# Varying a nanobody against a bacterial pyridoxamine 5'-phosphate oxidase domain protein

The target was a bacterial pyridoxamine 5'-phosphate oxidase N-terminal domain-containing protein.

Target sequence: MTGHDAPDLAALYNPPAERIQQGVLDHLIGFHEAYLKVATFFCLATGSDNGLDASPRGGAPGFVHVLDPHTVAFADWPGNNRIESMKNVERDARVGMLFLFPGLEVFMRINGRASLSVEPALLERLREGERIPKTAMVVSVDEVLFHCGKAINRARLWADTSRLARNDVPSVGQMAAAMVSMKAEEAAGIDAHYEKAVKTDLY

Starting nanobody (VHH), numbered sequentially along the chain: EVQLVESGGGQVETGGSLRLSCQASGSISDLEVMAWFRQRPGKEREFVATINFLINRITYGSSVKGRFTISRDNAKSTVYLQMNSLKPEDTAVYYCYAGNKDSVSWGQGTQVTVSS

Predicted structure:
Amino acid sequence: MTGHDAPDLAALYNPPAERIQQGVLDHLIGFHEAYLKVATFFCLATGSDNGLDASPRGGAPGFVHVLDPHTVAFADWPGNNRIESMKNVERDARVGMLFLFPGLEVFMRINGRASLSVEPALLERLREGERIPKTAMVVSVDEVLFHCGKAINRARLWADTSRLARNDVPSVGQMAAAMVSMKAEEAAGIDAHYEKAVKTDLY
Amino acid sequence: EVQLVESGGGQVETGGSLRLSCQASGSISDLEVMAWFRQRPGKEREFVATINFLINRITYGSSVKGRFTISRDNAKSTVYLQMNSLKPEDTAVYYCYAGNKDSVSWGQGTQVTVSS
């Protein structure tokens, strides 16, 4: 009898090569900083004793600022009108950041511990144009590494043939109408509002 | 531009102490961070300690936490690294680092040798 239902991962996989293990650092170096300077998008993982959350973060190139080799920060801009990530960080500081780089076949990952900040000097540094954020997330880096982009190639993520047409899936308005039993003609109004807001209400 | 000058390196026996200094000069009013890194023989440069003035935070690498203390003078022009309970694996060239939003500067390094 095995004693457990979970697979024995050591029996299924070889250990990573030593070179791969040495690619994980506890601080940023010039290569990481170069990628952060062009970064426009990452997924933020947070959690608490109630579960995990993942949310997108986007901005102009360099919106994740390197404050020192062990610290990055980014503004908390409006997105989905939810503050679950901030609530999670207050309860459990552990975070993961998974960066995607459009057109490149590589990911970058930062794992660390986050805190919220309203320090005026930091918020001013994080401004975009005339907009100053209300809060910032400050991440102390525990691990940083580059991650190969095989998943991008399996998905053909940056290929033109992977671009979806609007009608390949239900619209936002169709989903909203179904959830609250609205009529189909009301969905178009929701779609028009969504299409405008997602393009204009970025900050 | 910021220029950095390290001092205080040298040879010491296991268990001993040394204090490194890094004096910054030039355009220092905009500094946001000063830090120490080291490069052990045959290894990549690694993080030792930082003082981040923008967020008022001090951070240490796991291998030196509890043994090393980073501090600064008034005016933020000099940072120190007090190194206690030194071990042979602390033998390295120690580099001062300073930076702000736009630029980073490195010192030329100072050798620390911890003998068995």

All structures and binding changes described here were computed rather than measured, and reflect how a structure prediction model judged each variant's interface.

## CDR2 and CDR3 along the target's strands and helix

With the starting nanobody as the baseline, I55E sharply lowered predicted affinity for the target. I55, in the binder's CDR2 loop, had rested against two target leucines, L67 on a strand and L122 on a helix. With glutamate there, the model could not place the binder reliably. A likely reason was the cost of taking a charged group out of water and setting it against hydrocarbon. The starting sequence remained the working design.

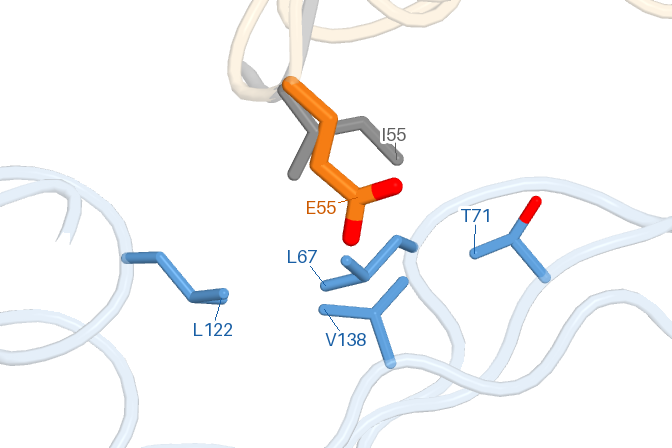
I55E laid onto the earlier design's pose, with the old side chain in gray, the new one in orange and target residues L67, T71, L122 and V138 in blue. These views use one predicted model apiece and draw its polar contacts as dashes; the discussion ignores those that don't recur across predictions.

The CDR3 mutation K101R had a neutral predicted effect on binding. The binder's lysine had lain against target R125, and arginine did the same, with its positive charge close to that of R125. Elsewhere, binder I55 picked up a contact with target V138, while binder F37 lost one with target H27. One long, flexible, basic side chain seemed about as good as the other, and lysine stayed.

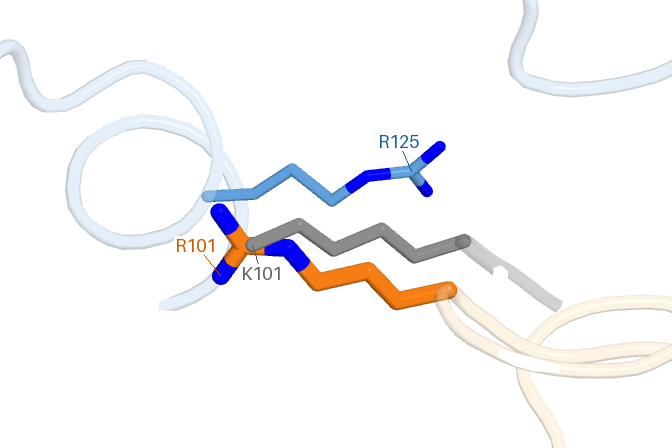
K101R beside target residue R125.

The R57N variant, altered in CDR2, was predicted to bind about as well as the working design. Binder R57 had formed hydrogen bonds with S115 and S140 on the target's strands, whereas the shorter asparagine made no consistent contact. Those bonds apparently added little, as can happen when water serves polar groups equally well. The mutation was not kept.

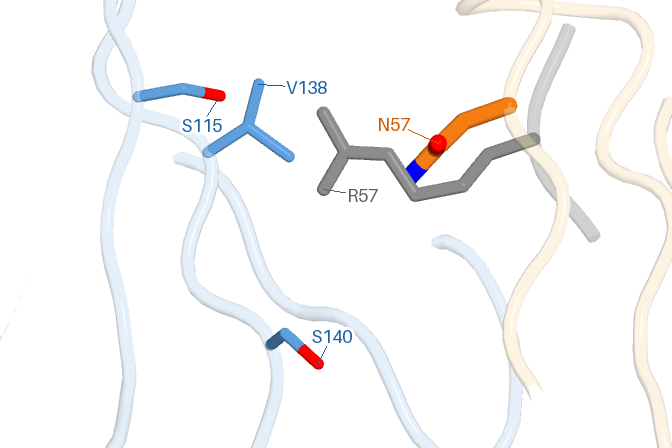
R57N with target residues S115, V138 and S140.

The modeled complex suggested that R57S left binding essentially unchanged. Serine also gave up the hydrogen bonds to target S115 and S140 without finding a lasting partner. Two different replacements thus supported the inference that the interface did not depend on this arginine. With nothing gained, the working design retained R57.

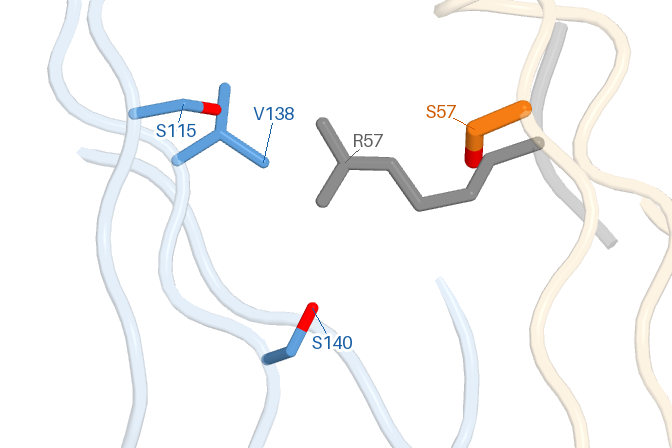
R57S with target residues S115, V138 and S140.

K101Y, within the binder's CDR3, was predicted to disfavor binding. Where lysine had leaned on target R125, the tyrosine variant gave no dependable arrangement of the complex, so its contacts could not be read. Aromatic rings often stack well on arginine, but this spot may have been better suited to a flexible chain such as lysine or arginine. The variant was set aside.

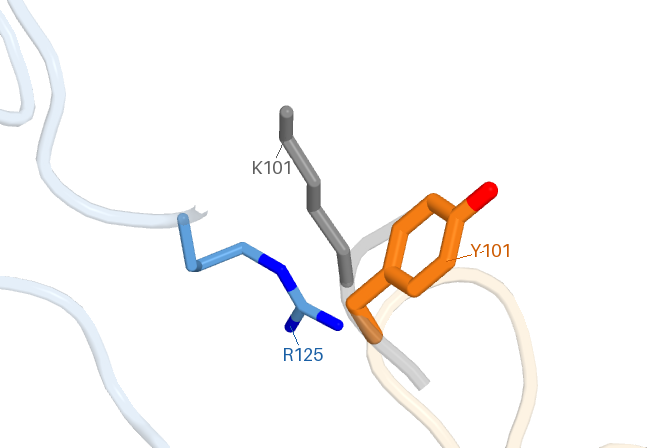
K101Y near target residue R125.

Relative to the working design, the CDR2 mutation L54F greatly raised predicted affinity. The binder's leucine had touched target L67, A121 and L122. Phenylalanine kept those partners and also reached R125. Its broad, flat ring probably covered the nonpolar patch between strand and helix more fully, while offering a face for the arginine to lie against.

The binder's framework contacts shifted too. F47 gained a backbone hydrogen bond to target D26 and lost its contact with target H27, while binder E46 came near the like-charged D26. L54F was carried forward into the working design.

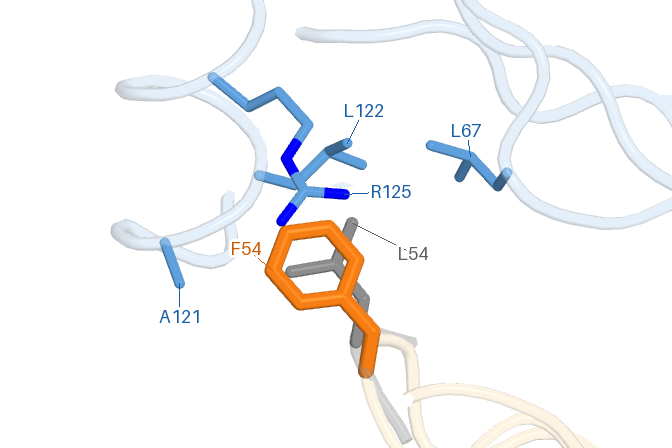
L54F among target residues L67, A121, L122 and R125.

## CDR3 at the target's P69 loop

The predicted effect of Y97R on the new working design was unfavorable. Y97, in the binder's CDR3, had packed against P69 in a target loop, and arginine still did so. Binder F47 regained target H27 but lost its backbone bond to target D26, and binder E46 moved away from that aspartate. Aromatic rings pair well with the ring of proline, so arginine may have preserved the contact without matching its quality. Tyrosine was retained.

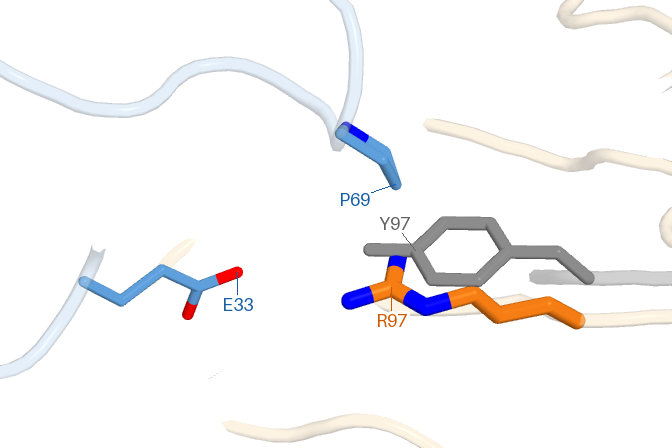
Y97R with target residues E33 and P69.

The model's verdict on Y97Q was an impaired binder. Glutamine only grazed target P69. The contacts around target D26 and H27 shifted as they had with arginine, and binder R57 lost its hydrogen bond to target S115. New packing of binder N52 on target D68, and of binder I55 on target T71, did not compensate. Both replacements of Y97 pointed to the value of a ring against the proline, and the working design stayed as it was.

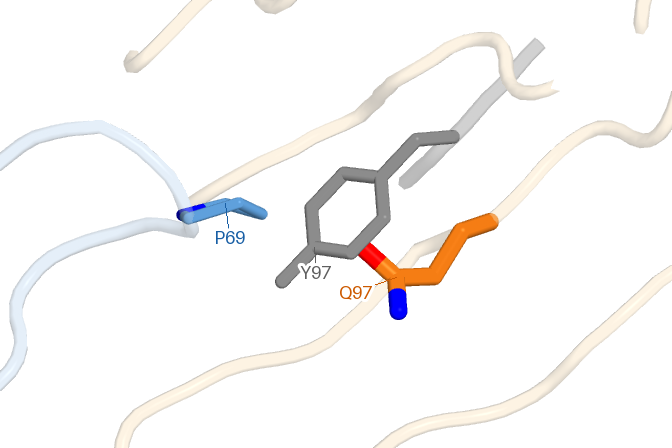
Y97Q beside target residue P69.

## CDR2 around target L67 and D68

Modeling suggested that I55T greatly loosened binding compared with the working design. The binder's isoleucine had been in contact with target L67, and with threonine no trustworthy pose emerged. Threonine branches near the backbone as isoleucine does, but it is smaller and carries a hydroxyl. Taken with I55E, this implied that the position needed nonpolar bulk and that branching alone was insufficient. The mutation was dropped.

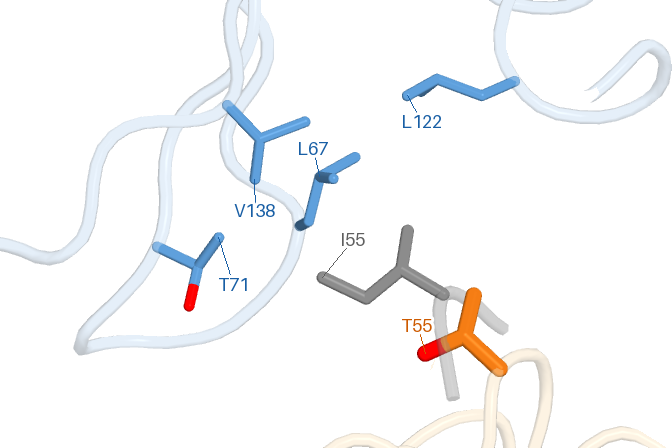
I55T laid onto the earlier design's pose, with target residues L67, T71, L122 and V138.

I55F, at the same CDR2 position, strongly disfavored binding in the prediction. The new ring touched target A121, L122 and R125 in addition to isoleucine's partner, L67. However, the binder's neighboring F54 lost its hold on L67 and L122, and binder N52 lost its hydrogen bond to target D68.

The two adjacent rings appeared to compete for one patch, a reminder that a side chain can gain contacts at its neighbors' expense. Position 55 seemed to require a particular size as well as hydrophobicity, and isoleucine stayed.

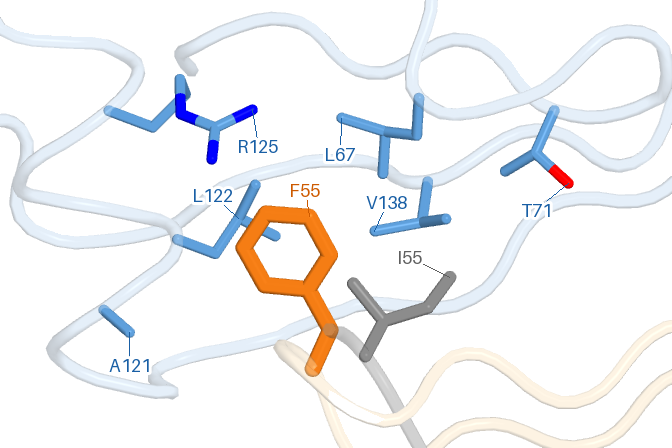
I55F among target residues L67, T71, A121, L122, R125 and V138.

Against the working design, N52D lowered predicted affinity by a wide margin. Binder N52 had made hydrogen bonds to the backbone of target L67 and to target D68, and the aspartate variant could not be positioned with any confidence. Aspartate has nearly the same shape as asparagine, but its side chain normally cannot donate a hydrogen bond, and it would bring a negative charge up to D68. Either effect could have accounted for the result. The variant was discarded.

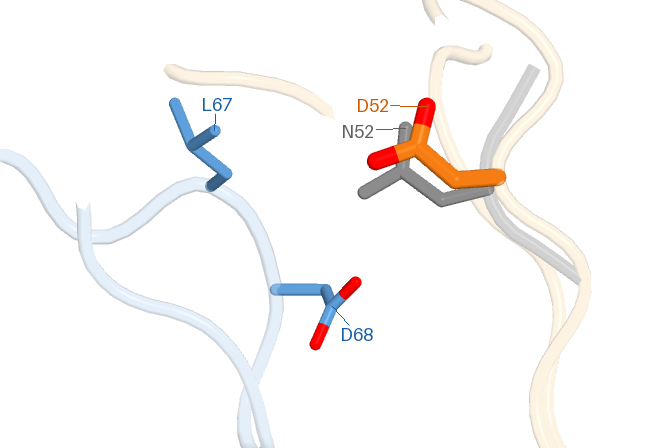
N52D laid onto the earlier design's pose, with target residues L67 and D68.

## Side chains facing the target's helix and H70

For K101W, the computed effect on binding was highly unfavorable. Tryptophan lay against target R125 as the binder's lysine had, so the contacts did not explain the drop. Across this CDR3 position, arginine had been tolerated and both aromatic residues had not, which suggested a poor fit for rigid bulk. Lysine was kept.

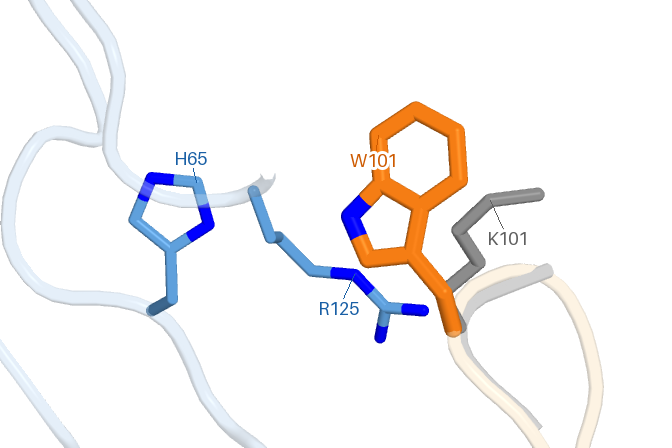
K101W with target residues H65 and R125.

The CDR2 variant T59I was predicted to be a weaker binder. Threonine and isoleucine both packed against H70 in the target's loop, and the only other change was a renewed contact between binder F47 and target H27. The contacts offered no clear cause, although a hydroxyl may have suited the polar histidine better than a larger, purely nonpolar group. T59 remained in the working design.

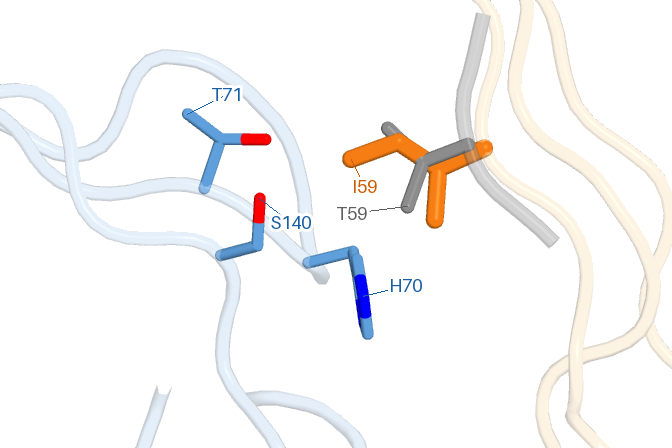
T59I with target residues H70, T71 and S140.

The modeled complex indicated that F54M loosened binding relative to the working design. Methionine still reached target L67 and R125 but lacked the ring's contacts with A121 and L122 on the helix. Phenylalanine had now outperformed both leucine and methionine, probably because it alone spanned the whole patch. The binder kept F54.

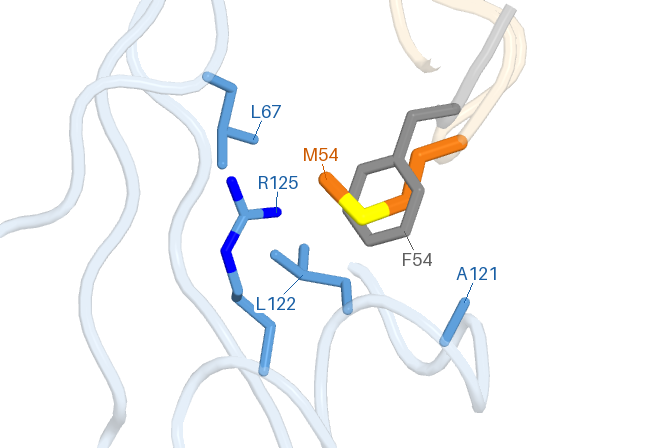
F54M among target residues L67, A121, L122 and R125.

## CDR1 and CDR3 over target D68 and P69

V33A, within the binder's CDR1, was predicted to favor binding. Valine had pressed against target D68, whereas the smaller alanine scarcely reached it. Trimming a nonpolar side chain may have eased crowding or left the charged aspartate better hydrated, close to where it bonded with binder N52. That was only an inference, since no new contact clearly accounted for the gain. V33A joined L54F in the working design.

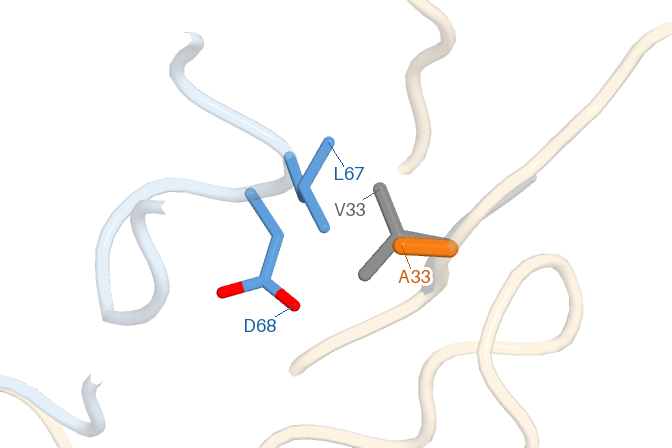
V33A beside target residues L67 and D68.

With this updated design as the baseline, Y97R steeply lowered predicted affinity. Arginine again took over tyrosine's contact with target P69, but the binder lost the backbone hydrogen bond between its F47 and target D26. It also lost a hydrogen bond that its T59 made to target H70 in this design. The penalty was larger than before V33A, showing that a mutation's predicted cost could depend on the surrounding sequence. The mutation was not adopted.

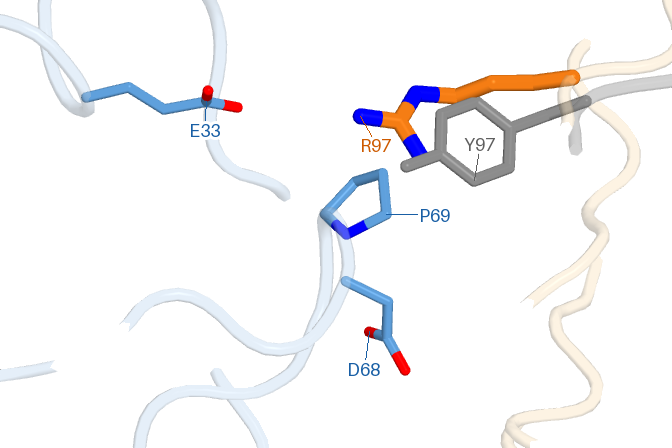
Y97R with target residues E33, D68 and P69.

## The interface as a whole

The best design overall was V33A+L54F: EVQLVESGGGQVETGGSLRLSCQASGSISDLEAMAWFRQRPGKEREFVATINFFINRITYGSSVKGRFTISRDNAKSTVYLQMNSLKPEDTAVYYCYAGNKDSVSWGQGTQVTVSS

It was predicted to bind far better than the starting nanobody, although the model was only moderately confident of its interface.

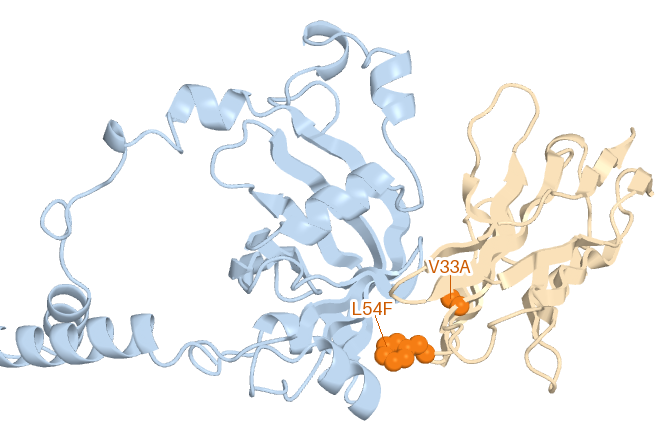
The whole final complex, with the target in pale blue, the binder in pale orange and the side chains changed by V33A+L54F as orange spheres.

The predictions favored a binder whose CDR2 fitted closely around target L67. At binder position 54, that meant a phenylalanine ring spanning target L67, A121, L122 and R125. Next to it, position 55 did best with the medium-sized, nonpolar isoleucine, and position 52 with a neutral amide able to bond to target D68 and the L67 backbone. Along target D68, P69 and H70, the predictions preferred a small alanine at binder position 33, an aromatic tyrosine at 97 and a hydroxyl-bearing threonine at 59.

Binder position 57 tolerated shorter polar residues, and position 101 accepted either lysine or arginine. The final model also held a salt bridge from binder E32 to target R125, framework contacts through F37 and F47, and like charges close together at binder E46 and target D26 and at binder K65 and target R113. None of those binder residues was varied, so their contributions remained unknown.

The changes to avoid, according to the predictions, were above all a charged, polar or aromatic residue at binder position 55 and an acid at 52. Also disfavored were aromatic bulk at 101, a larger nonpolar side chain at 59, and loss of the ring at 54 or 97.